Researcher: The target is an actin-binding ADF family protein from Streptomyces. The site spans helices, strands and an acidic loop, and the binder is a nanobody.

Target sequence: MSSSASIHEGVPEAGRGIKTEHAYRFVTFKFTDDLEQIVVEEKGEREVTYDAFVAALPQDQVRFALYDFETTTADDRSIAKIVLIAWTPDSAPLKEKMLLASSREALKDALGIAGSIEIQATHTHEIGRKAIEDQVLDSSRD

Starting nanobody: QVQLVESGGGLVQVGGSLRLSCVVSGSISSFYLMGWYRQAPGKRREMVADIGYGGTTNYAGSVKGRFTISRDNAKKTSYLQMNNVKPEDTGVYYCRLDYRPDYWGQGTQVTVSS

Folding the sequences together gives this model.
């Protein structure tokens, strides 16, 4: 019997804040202590760098995160893409890793981000700036 | 206004220990990467160590196993514990916040003598 956490009503609002309103550089989401809900945790200001965002992820807890990744194409165009990161570090409880995996589609539906870049990572080197930038640039090919 | 104040520099003998501190003041969120960089005369400034809000650390290969970075988020303070120092550790040590824009301290001199 699989289950997923429910989505707190603040999650879609935070999603619009980053995706449409460009109010934040990143938003993180966590489970409530009873593992019943996904709630908004942090809303990062636009001045936070990507490296600082990655280094803010907890070493022993799972998170979902949205990041508004900006870069410049080879022909000097500025682009931005929303990246979903499923953060599942090795030290995090197995039950929470499993619940994060089973809750991913419900979160994506609530955020309205089907088709965005999605990455699961257990170590920060898997989501280094270059790797993410390469994916963002590839997804923006016209 | 954001300011970074380093302290703890000075003279230390080869093989000795020294602890540097960097205090962040001003109105800024905590989601910055705190780092220590150093520069010897005539050389490029190089990264020594950094630490994120979540505790993730990185070290230059030349200091791994000898230096330890830590941070106290409530005090907005970074510490660099320098153990088993070597002559090549001599230089000016700078605190940095990786943010937009970057913030740098004025530097603190570490001199390793035999």
């Amino acid at each position: 019997m699989s289950s997923s956490a429910s989505i707190h009503e603040g999650v879609p609002e935070a999603g619009r804040g980053i995706k449409t309103e460009h109010a934040y550089r990143f938003v993180t989401f966590k489970f409530t202590d009873d593992l019943e809900q996904i709630v908004v945790e942090e809303k990062g200001e636009r001045e936070v760098t990507y490296d600082a965002f990655v280094a803010a992820l907890p070493q022993d807890q799972v998170r979902f995160a949205l990041y508004d990744f900006e870069t410049t194409t080879a022909d000097d165009r500025s682009i931005a893409k929303i990246v979903l990161i499923a953060w599942t570090p090795d030290s995090a409880p197995l039950k929470e890793k499993m619940l994060l995996a089973s809750s991913r589609e419900a979160l994506k539906d609530a955020l309205g981000i089907a088709g965005s870049i999605e990455i699961q990572a257990t170590h920060t080197h898997e989501i280094g700036r270059k790797a993410i930038e390469d994916q963002v640039l590839d997804s923006s090919r016209d | 206004q954001v300011q970074l104040v380093e302290s703890g520099g000075g003279l230390v003998q080869v093989g000795g220990s020294l602890r540097l501190s960097c205090v962040v003041s001003g109105s800024i969120s905590s989601f910055y990467l705190m780092g220590w960089y150093r520069q010897a005369p005539g050389k490029r400034r190089e990264m020594v160590a950094d630490i994120g809000y979540g505790g993730t650390t990185n070290y230059a290969g030349s200091v791994k196993g000898r230096f330890t970075i830590s941070r106290d988020n409530a005090k907005k303070t970074s510490y660099l514990q320098m153990n088993n120092v070597k002559p090549e550790d001599t230089g000016v040590y700078y605190c940095r916040l990786d943010y937009r824009p970057d913030y740098w301290g004025q530097g603190t001199q570490v001199t390793v003598s035999s």

How do they meet?

Modeller: The structures and the direction of each binding change are computed, with no confirmation by measurement. Numbering runs sequentially along each chain, without an antibody scheme.

In the binder's CDR1, S29 hydrogen-bonds to target E45, F31 rests against target F26, E42 and V48, and L33 touches target A52. CDR2 lies along target A55 and A56 in a helix, while CDR3 follows the target loop from E45 to T49.

Researcher: What happens with T57L/Y99F/R100N, spanning CDR2 and CDR3?

Modeller: Predicted affinity rises, and this mutant becomes the working design. Binder F99 lacks the tyrosine's hydrogen bond to target E45 but still lies against E47 and V48. Binder N100 keeps the backbone hydrogen bond with target E47 while removing a positive charge near target R25, which may ease repulsion. Binder position 57 has no lasting contact either way.

CDR1 also rearranges: S30 replaces S29 in bonding to target E45, and Y32 takes over from F31 at target F26 and E42. No single change can be given the credit.

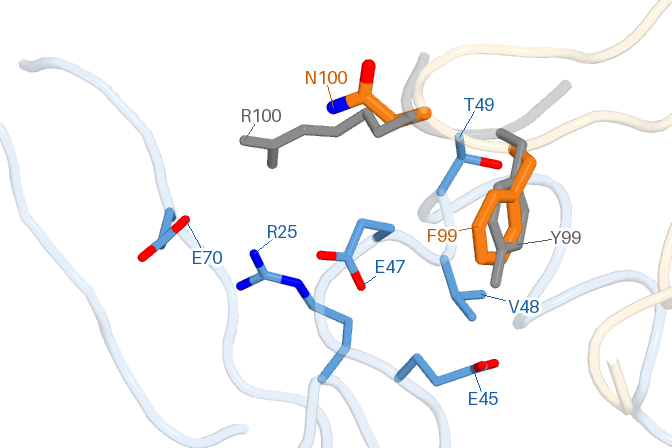
Y99F/R100N near target R25, E45, E47 and V48, with old side chains gray, new ones orange and target residues blue. The close-ups each come from a single predicted structure, whose polar contacts are dashed; a bond that most other predictions lack is treated as absent in the text.

Researcher: What about L33N in CDR1?

Modeller: It is predicted to be strongly deleterious. The leucine sits against target D51, A52 and A55, and with asparagine no reliable complex emerges. A polar amide probably makes a poor cover for those alanine methyl groups.

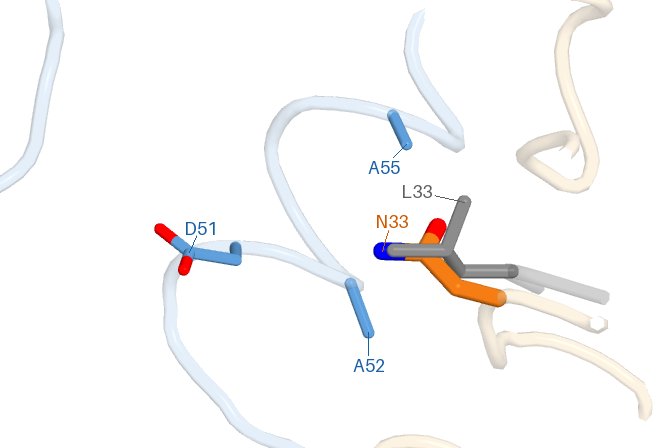
L33N beside target D51, A52 and A55.

Researcher: And N58D in CDR2?

Modeller: That is expected to help, and it joins the working design. Neither residue contacts the target consistently. Binder T56 newly touches target Q59, so the effect may be indirect, but the contacts leave the cause open.

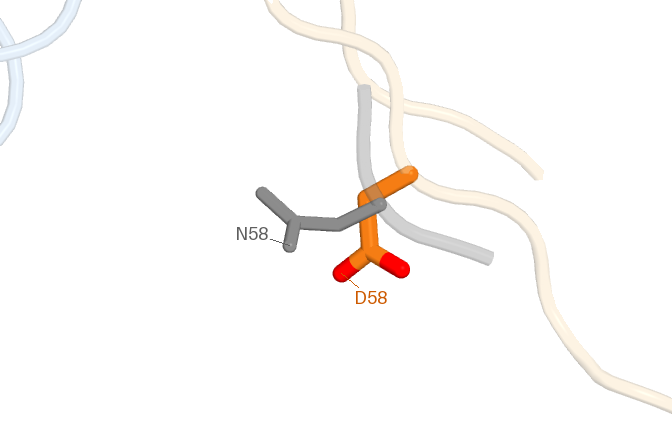
N58D, with no target residue close enough to draw.

Researcher: How does Y32S in CDR1 fare?

Modeller: Predicted affinity falls sharply. The tyrosine reaches across target F26, V48, A52 and A56 and hydrogen-bonds to E42, whereas the serine mutant cannot be placed with confidence. Serine retains a hydroxyl but is presumably too short to cover this hydrophobic patch or reach the glutamate.

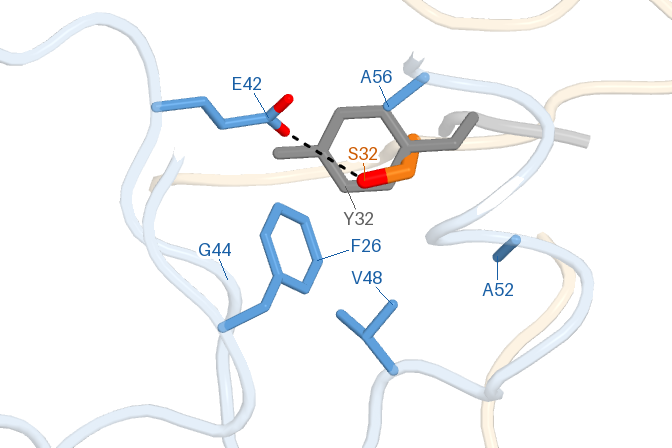
Y32S among target F26, E42, V48, A52 and A56.

Researcher: What does S30R do in the same loop?

Modeller: It is computed to be unfavorable. Serine's hydrogen bond to target E45 gives way to arginine packing and a salt bridge at target E42, and binder T56 loses target Q59. Pairing opposite charges apparently does not repay what is given up.

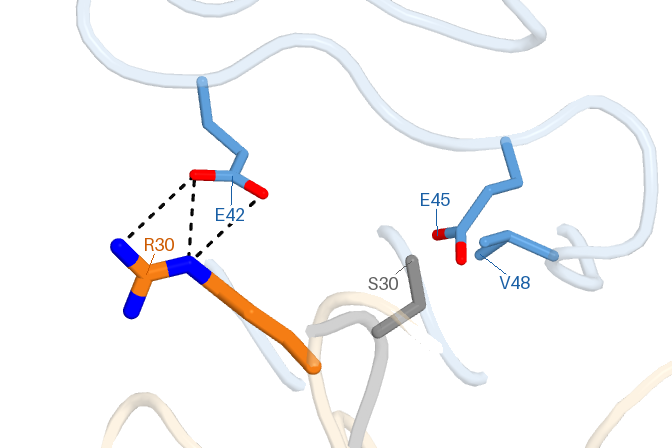
S30R near target E42, E45 and V48.

Researcher: And D98N in CDR3?

Modeller: The change is predicted to be neutral, so D98 stays. Aspartate hydrogen-bonds to target T49 and packs against it, but sits near the similarly charged target D51. Asparagine keeps the bond while losing the charge and the packing, effects that may cancel.

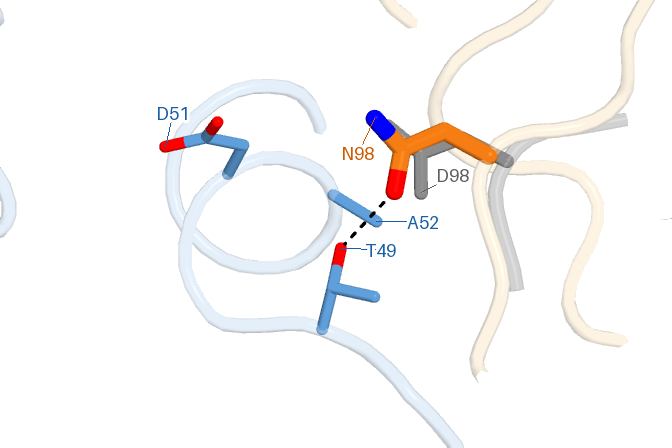
D98N beside target T49, D51 and A52.

Researcher: What about D98L?

Modeller: It is expected to hurt badly, and the model finds no dependable binding arrangement. Leucine also removes the charge near target D51, but its side chain cannot hydrogen-bond to target T49. Set beside asparagine, this suggests the bond matters more than the charge.

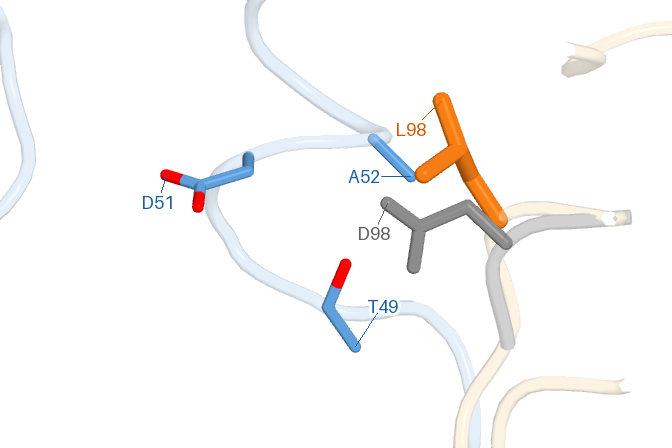
D98L with target T49, D51 and A52.

Researcher: Next door, what comes of F99N?

Modeller: A large drop in predicted affinity. In the working design, the ring leans on target E45, E47 and V48, whereas asparagine reaches only E47. Binder N100 gains packing with target E47, and binder T56 loses target Q59. The loop seems to need a broad nonpolar face against its valine and the carbon portions of its glutamates.

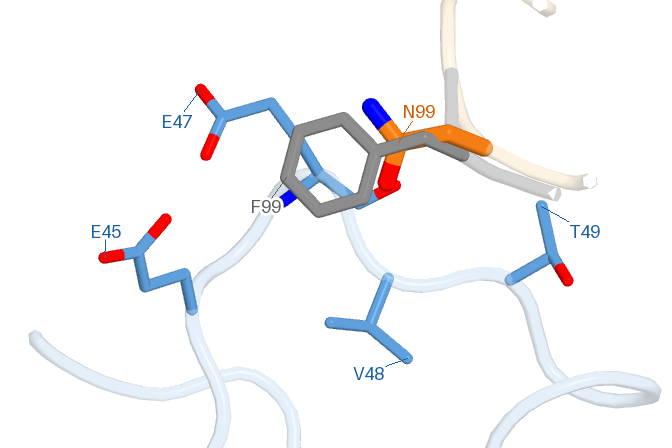
F99N against target E45, E47, V48 and T49.

Researcher: How does G54N in CDR2 turn out?

Modeller: It is predicted to be very harmful. Glycine forms backbone hydrogen bonds with target A55 and Q59. Asparagine keeps the former, adds bonds to the backbone of target A55 and L57 and touches target A56, but loses the Q59 bond.

Meanwhile, binder S30 releases target E45 and binder Y32 releases target F26 and E42, as binder S29 and F31 regain contacts. Making room for a side chain may shift the nanobody at CDR1's expense.

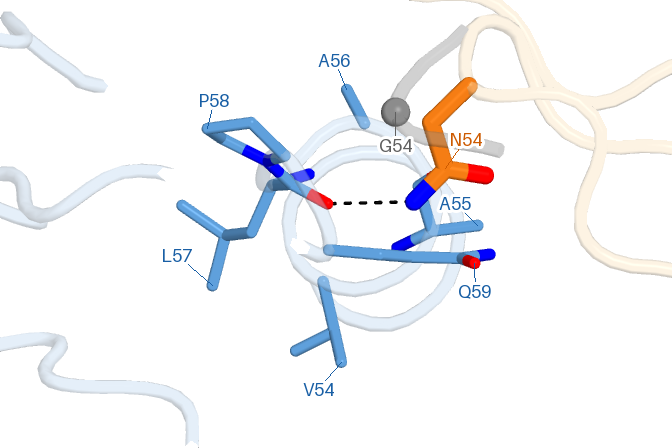
G54N near target A55, A56, L57 and Q59.

Researcher: And G54I?

Modeller: This mutant is computed to be highly unfavorable, with no trustworthy placement on the target. A branched side chain probably obstructs the close backbone approach to target A55 and Q59. Since polar and nonpolar replacements both fare poorly, space or backbone flexibility looks like the constraint.

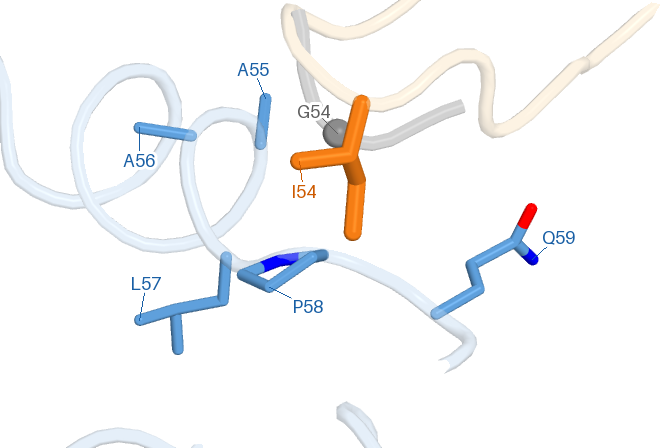
G54I laid onto the earlier design's pose, near target A55, A56 and Q59.

Researcher: What about the neighboring Y53T?

Modeller: It is predicted to be beneficial and is carried into the working design. Both residues make the same backbone hydrogen bond with target A55. The new contact is elsewhere, with binder Y32 packing against target E42. The smaller side chain may let CDR1 settle closer, though the local contacts do not explain the gain.

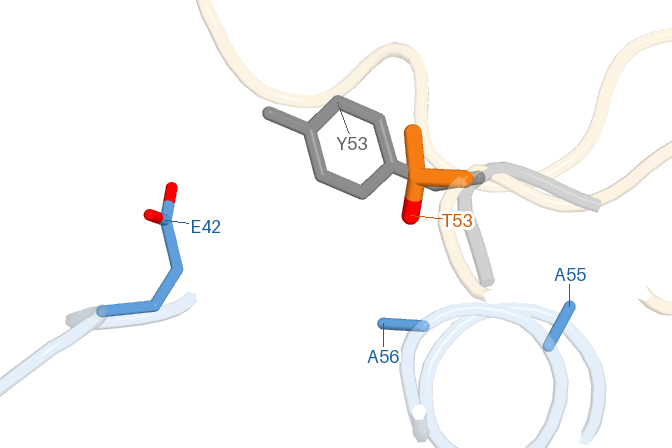
Y53T with target E42, A55 and A56.

Researcher: With binder T53 in place, what does S30R do?

Modeller: Predicted affinity falls again. Arginine trades the hydrogen bond to target E45 for packing and a salt bridge with target E42, and binder F99 gains contact with target E45. The preference for serine holds in both backgrounds.

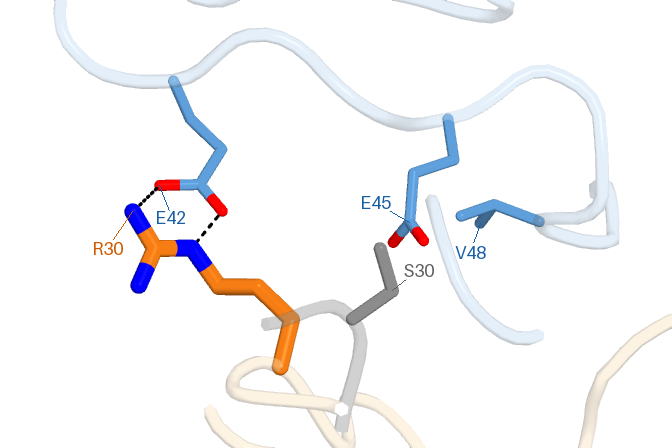
S30R alongside target E42, E45 and V48.

Researcher: And S30T?

Modeller: It too is expected to hurt. Threonine only grazes target E42 and E45, without serine's hydrogen bond. Its extra methyl may turn the hydroxyl away, which would make losing that bond a cost shared with arginine.

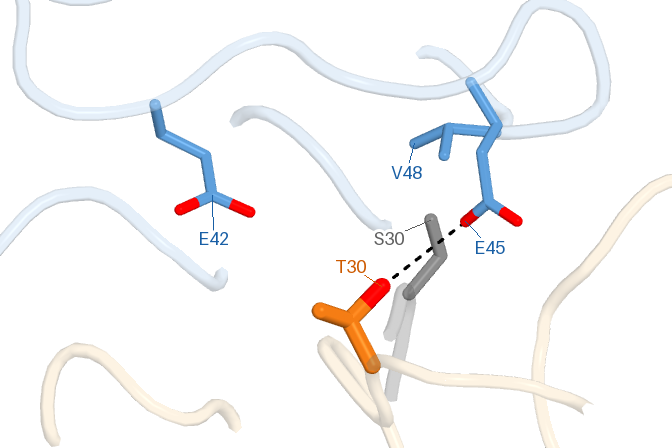
S30T near target E42, E45 and V48.

Researcher: How does L33M/T53V/G54M fare, across CDR1 and CDR2?

Modeller: The combination is predicted to be severely deleterious. The original residues supply packing on target D51, A52 and A55 and backbone bonds to target A55 and Q59, while the mutant yields no credible complex. Losing the glycine is a plausible cause given the single changes there, but the effects cannot be separated.

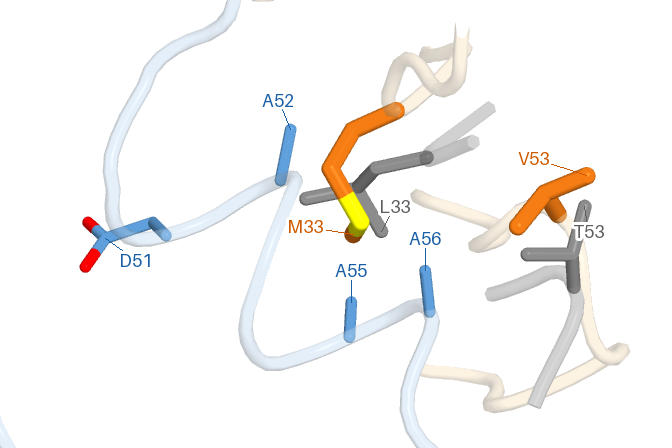
L33M/T53V beside target D51, A52, A55 and A56.

Researcher: Back in CDR3, what about D98Y?

Modeller: It is computed to be unfavorable, though less so than leucine. Tyrosine merely brushes target T49 and A52, and aspartate's hydrogen bond to T49 is gone. Its hydroxyl probably sits too far from the backbone to substitute.

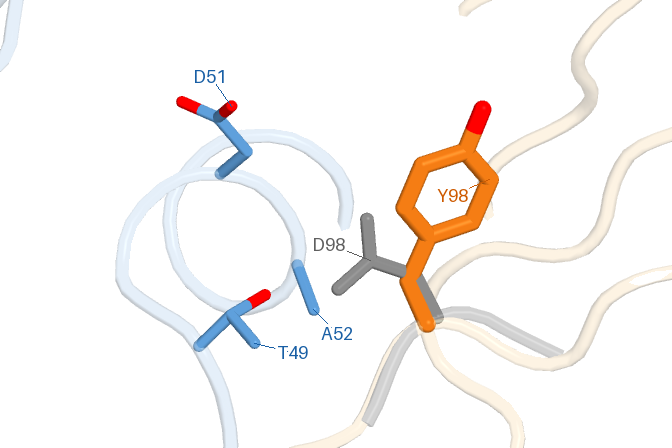
D98Y near target T49, D51 and A52.

Researcher: What happens with T53F/F99S/N100R, in CDR2 and CDR3?

Modeller: Predicted affinity falls steeply. Binder F53 keeps the backbone bond with target A55 and adds contact with A56. Binder S99 only skims target E47 and T49, giving up the ring's packing on E47 and V48. Binder R100 keeps its backbone bond with target E47, but loses packing there and returns a positive charge near target R25. The missing ring echoes F99N, although any of these changes may contribute.

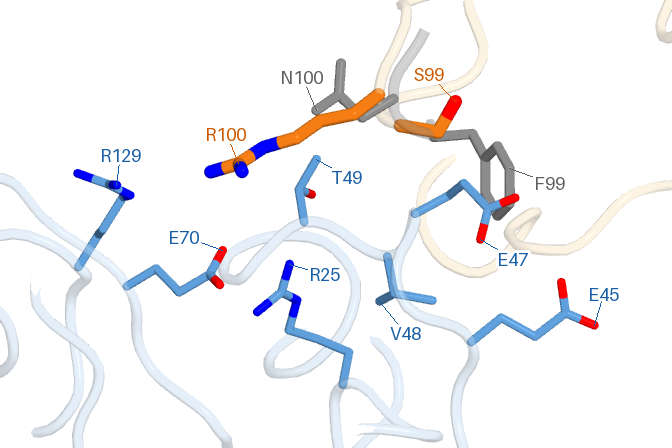
F99S/N100R near target R25, E47, V48 and T49.

Researcher: And Y32R/D98E/F99K, in CDR1 and CDR3?

Modeller: That mutant is predicted to be very harmful, and its position on the target is uncertain. Flexible, charged side chains replace the rings that cover target F26, V48 and their neighbors, while glutamate lengthens the side chain that bonds to target T49. Positive charge seems a poor substitute for aromatic packing even on this acidic surface, though no change is isolated here.

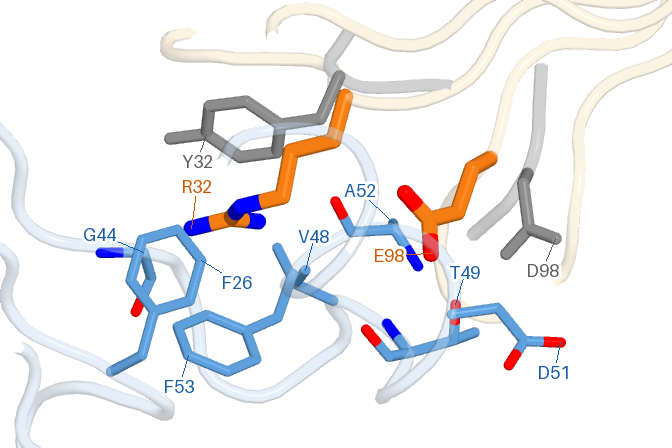
Y32R/D98E laid onto the earlier design's pose, near target F26, V48, T49 and D51.

Researcher: What does Y32V do on its own?

Modeller: It is expected to hurt greatly. Valine still touches target A52 and A56 but misses F26, E42 and V48. Hydrogen bonds also disappear between binder S30 and target E45, binder T53 and target A55, and binder G54 and target Q59. Together with serine's result, this suggests that tyrosine's reach helps hold the wider interface in place.

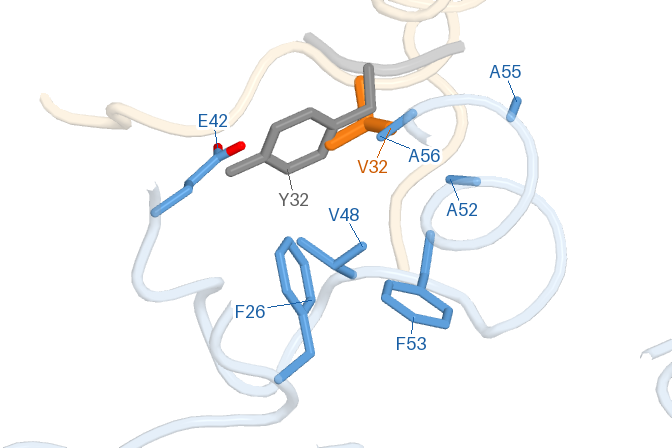
Y32V among target F26, E42, V48, A52 and A56.

Researcher: Which design comes out best overall?

Modeller: The one carrying Y53T/T57L/N58D/Y99F/R100N. Its predicted affinity is far above the starting design's, and its interface is modelled with confidence.

Final sequence: QVQLVESGGGLVQVGGSLRLSCVVSGSISSFYLMGWYRQAPGKRREMVADIGTGGTLDYAGSVKGRFTISRDNAKKTSYLQMNNVKPEDTGVYYCRLDFNPDYWGQGTQVTVSS

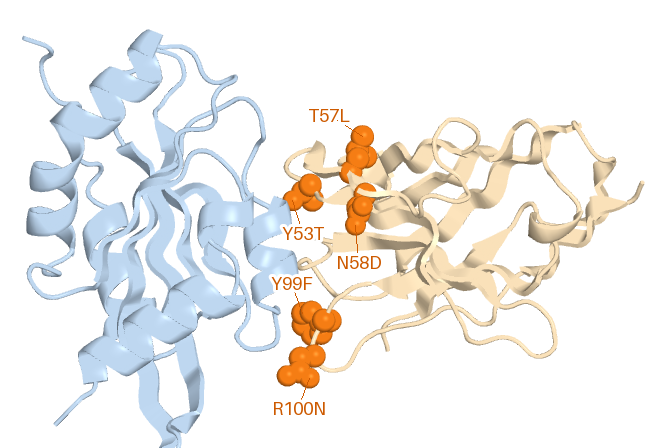
The final complex, with the target pale blue, the binder pale orange and side chains that differ from the start as orange spheres.

Researcher: So what does this target want from a binder?

Modeller: The predictions favor nonpolar packing edged by well-placed hydrogen bonds. That means tyrosine at binder position 32, covering target F26, V48, A52 and A56 while bonding to E42, leucine at binder 33 against the helix, and an aromatic ring at binder 99 against target E47 and V48.

Around these, they favor small binder residues: serine at 30 for target E45, aspartate or asparagine at 98 for target T49, and threonine at 53 with glycine at 54 for backbone pairing with target A55. Binder D58 is favored for unclear reasons, and N100 is supported only as part of a combination.

They argue against shrinking the rings at binder 32 and 99, putting an amide at 33, adding a side chain at 54, placing a bulky or nonpolar one at 98, or trading existing contacts for positive charge simply because the site is acidic.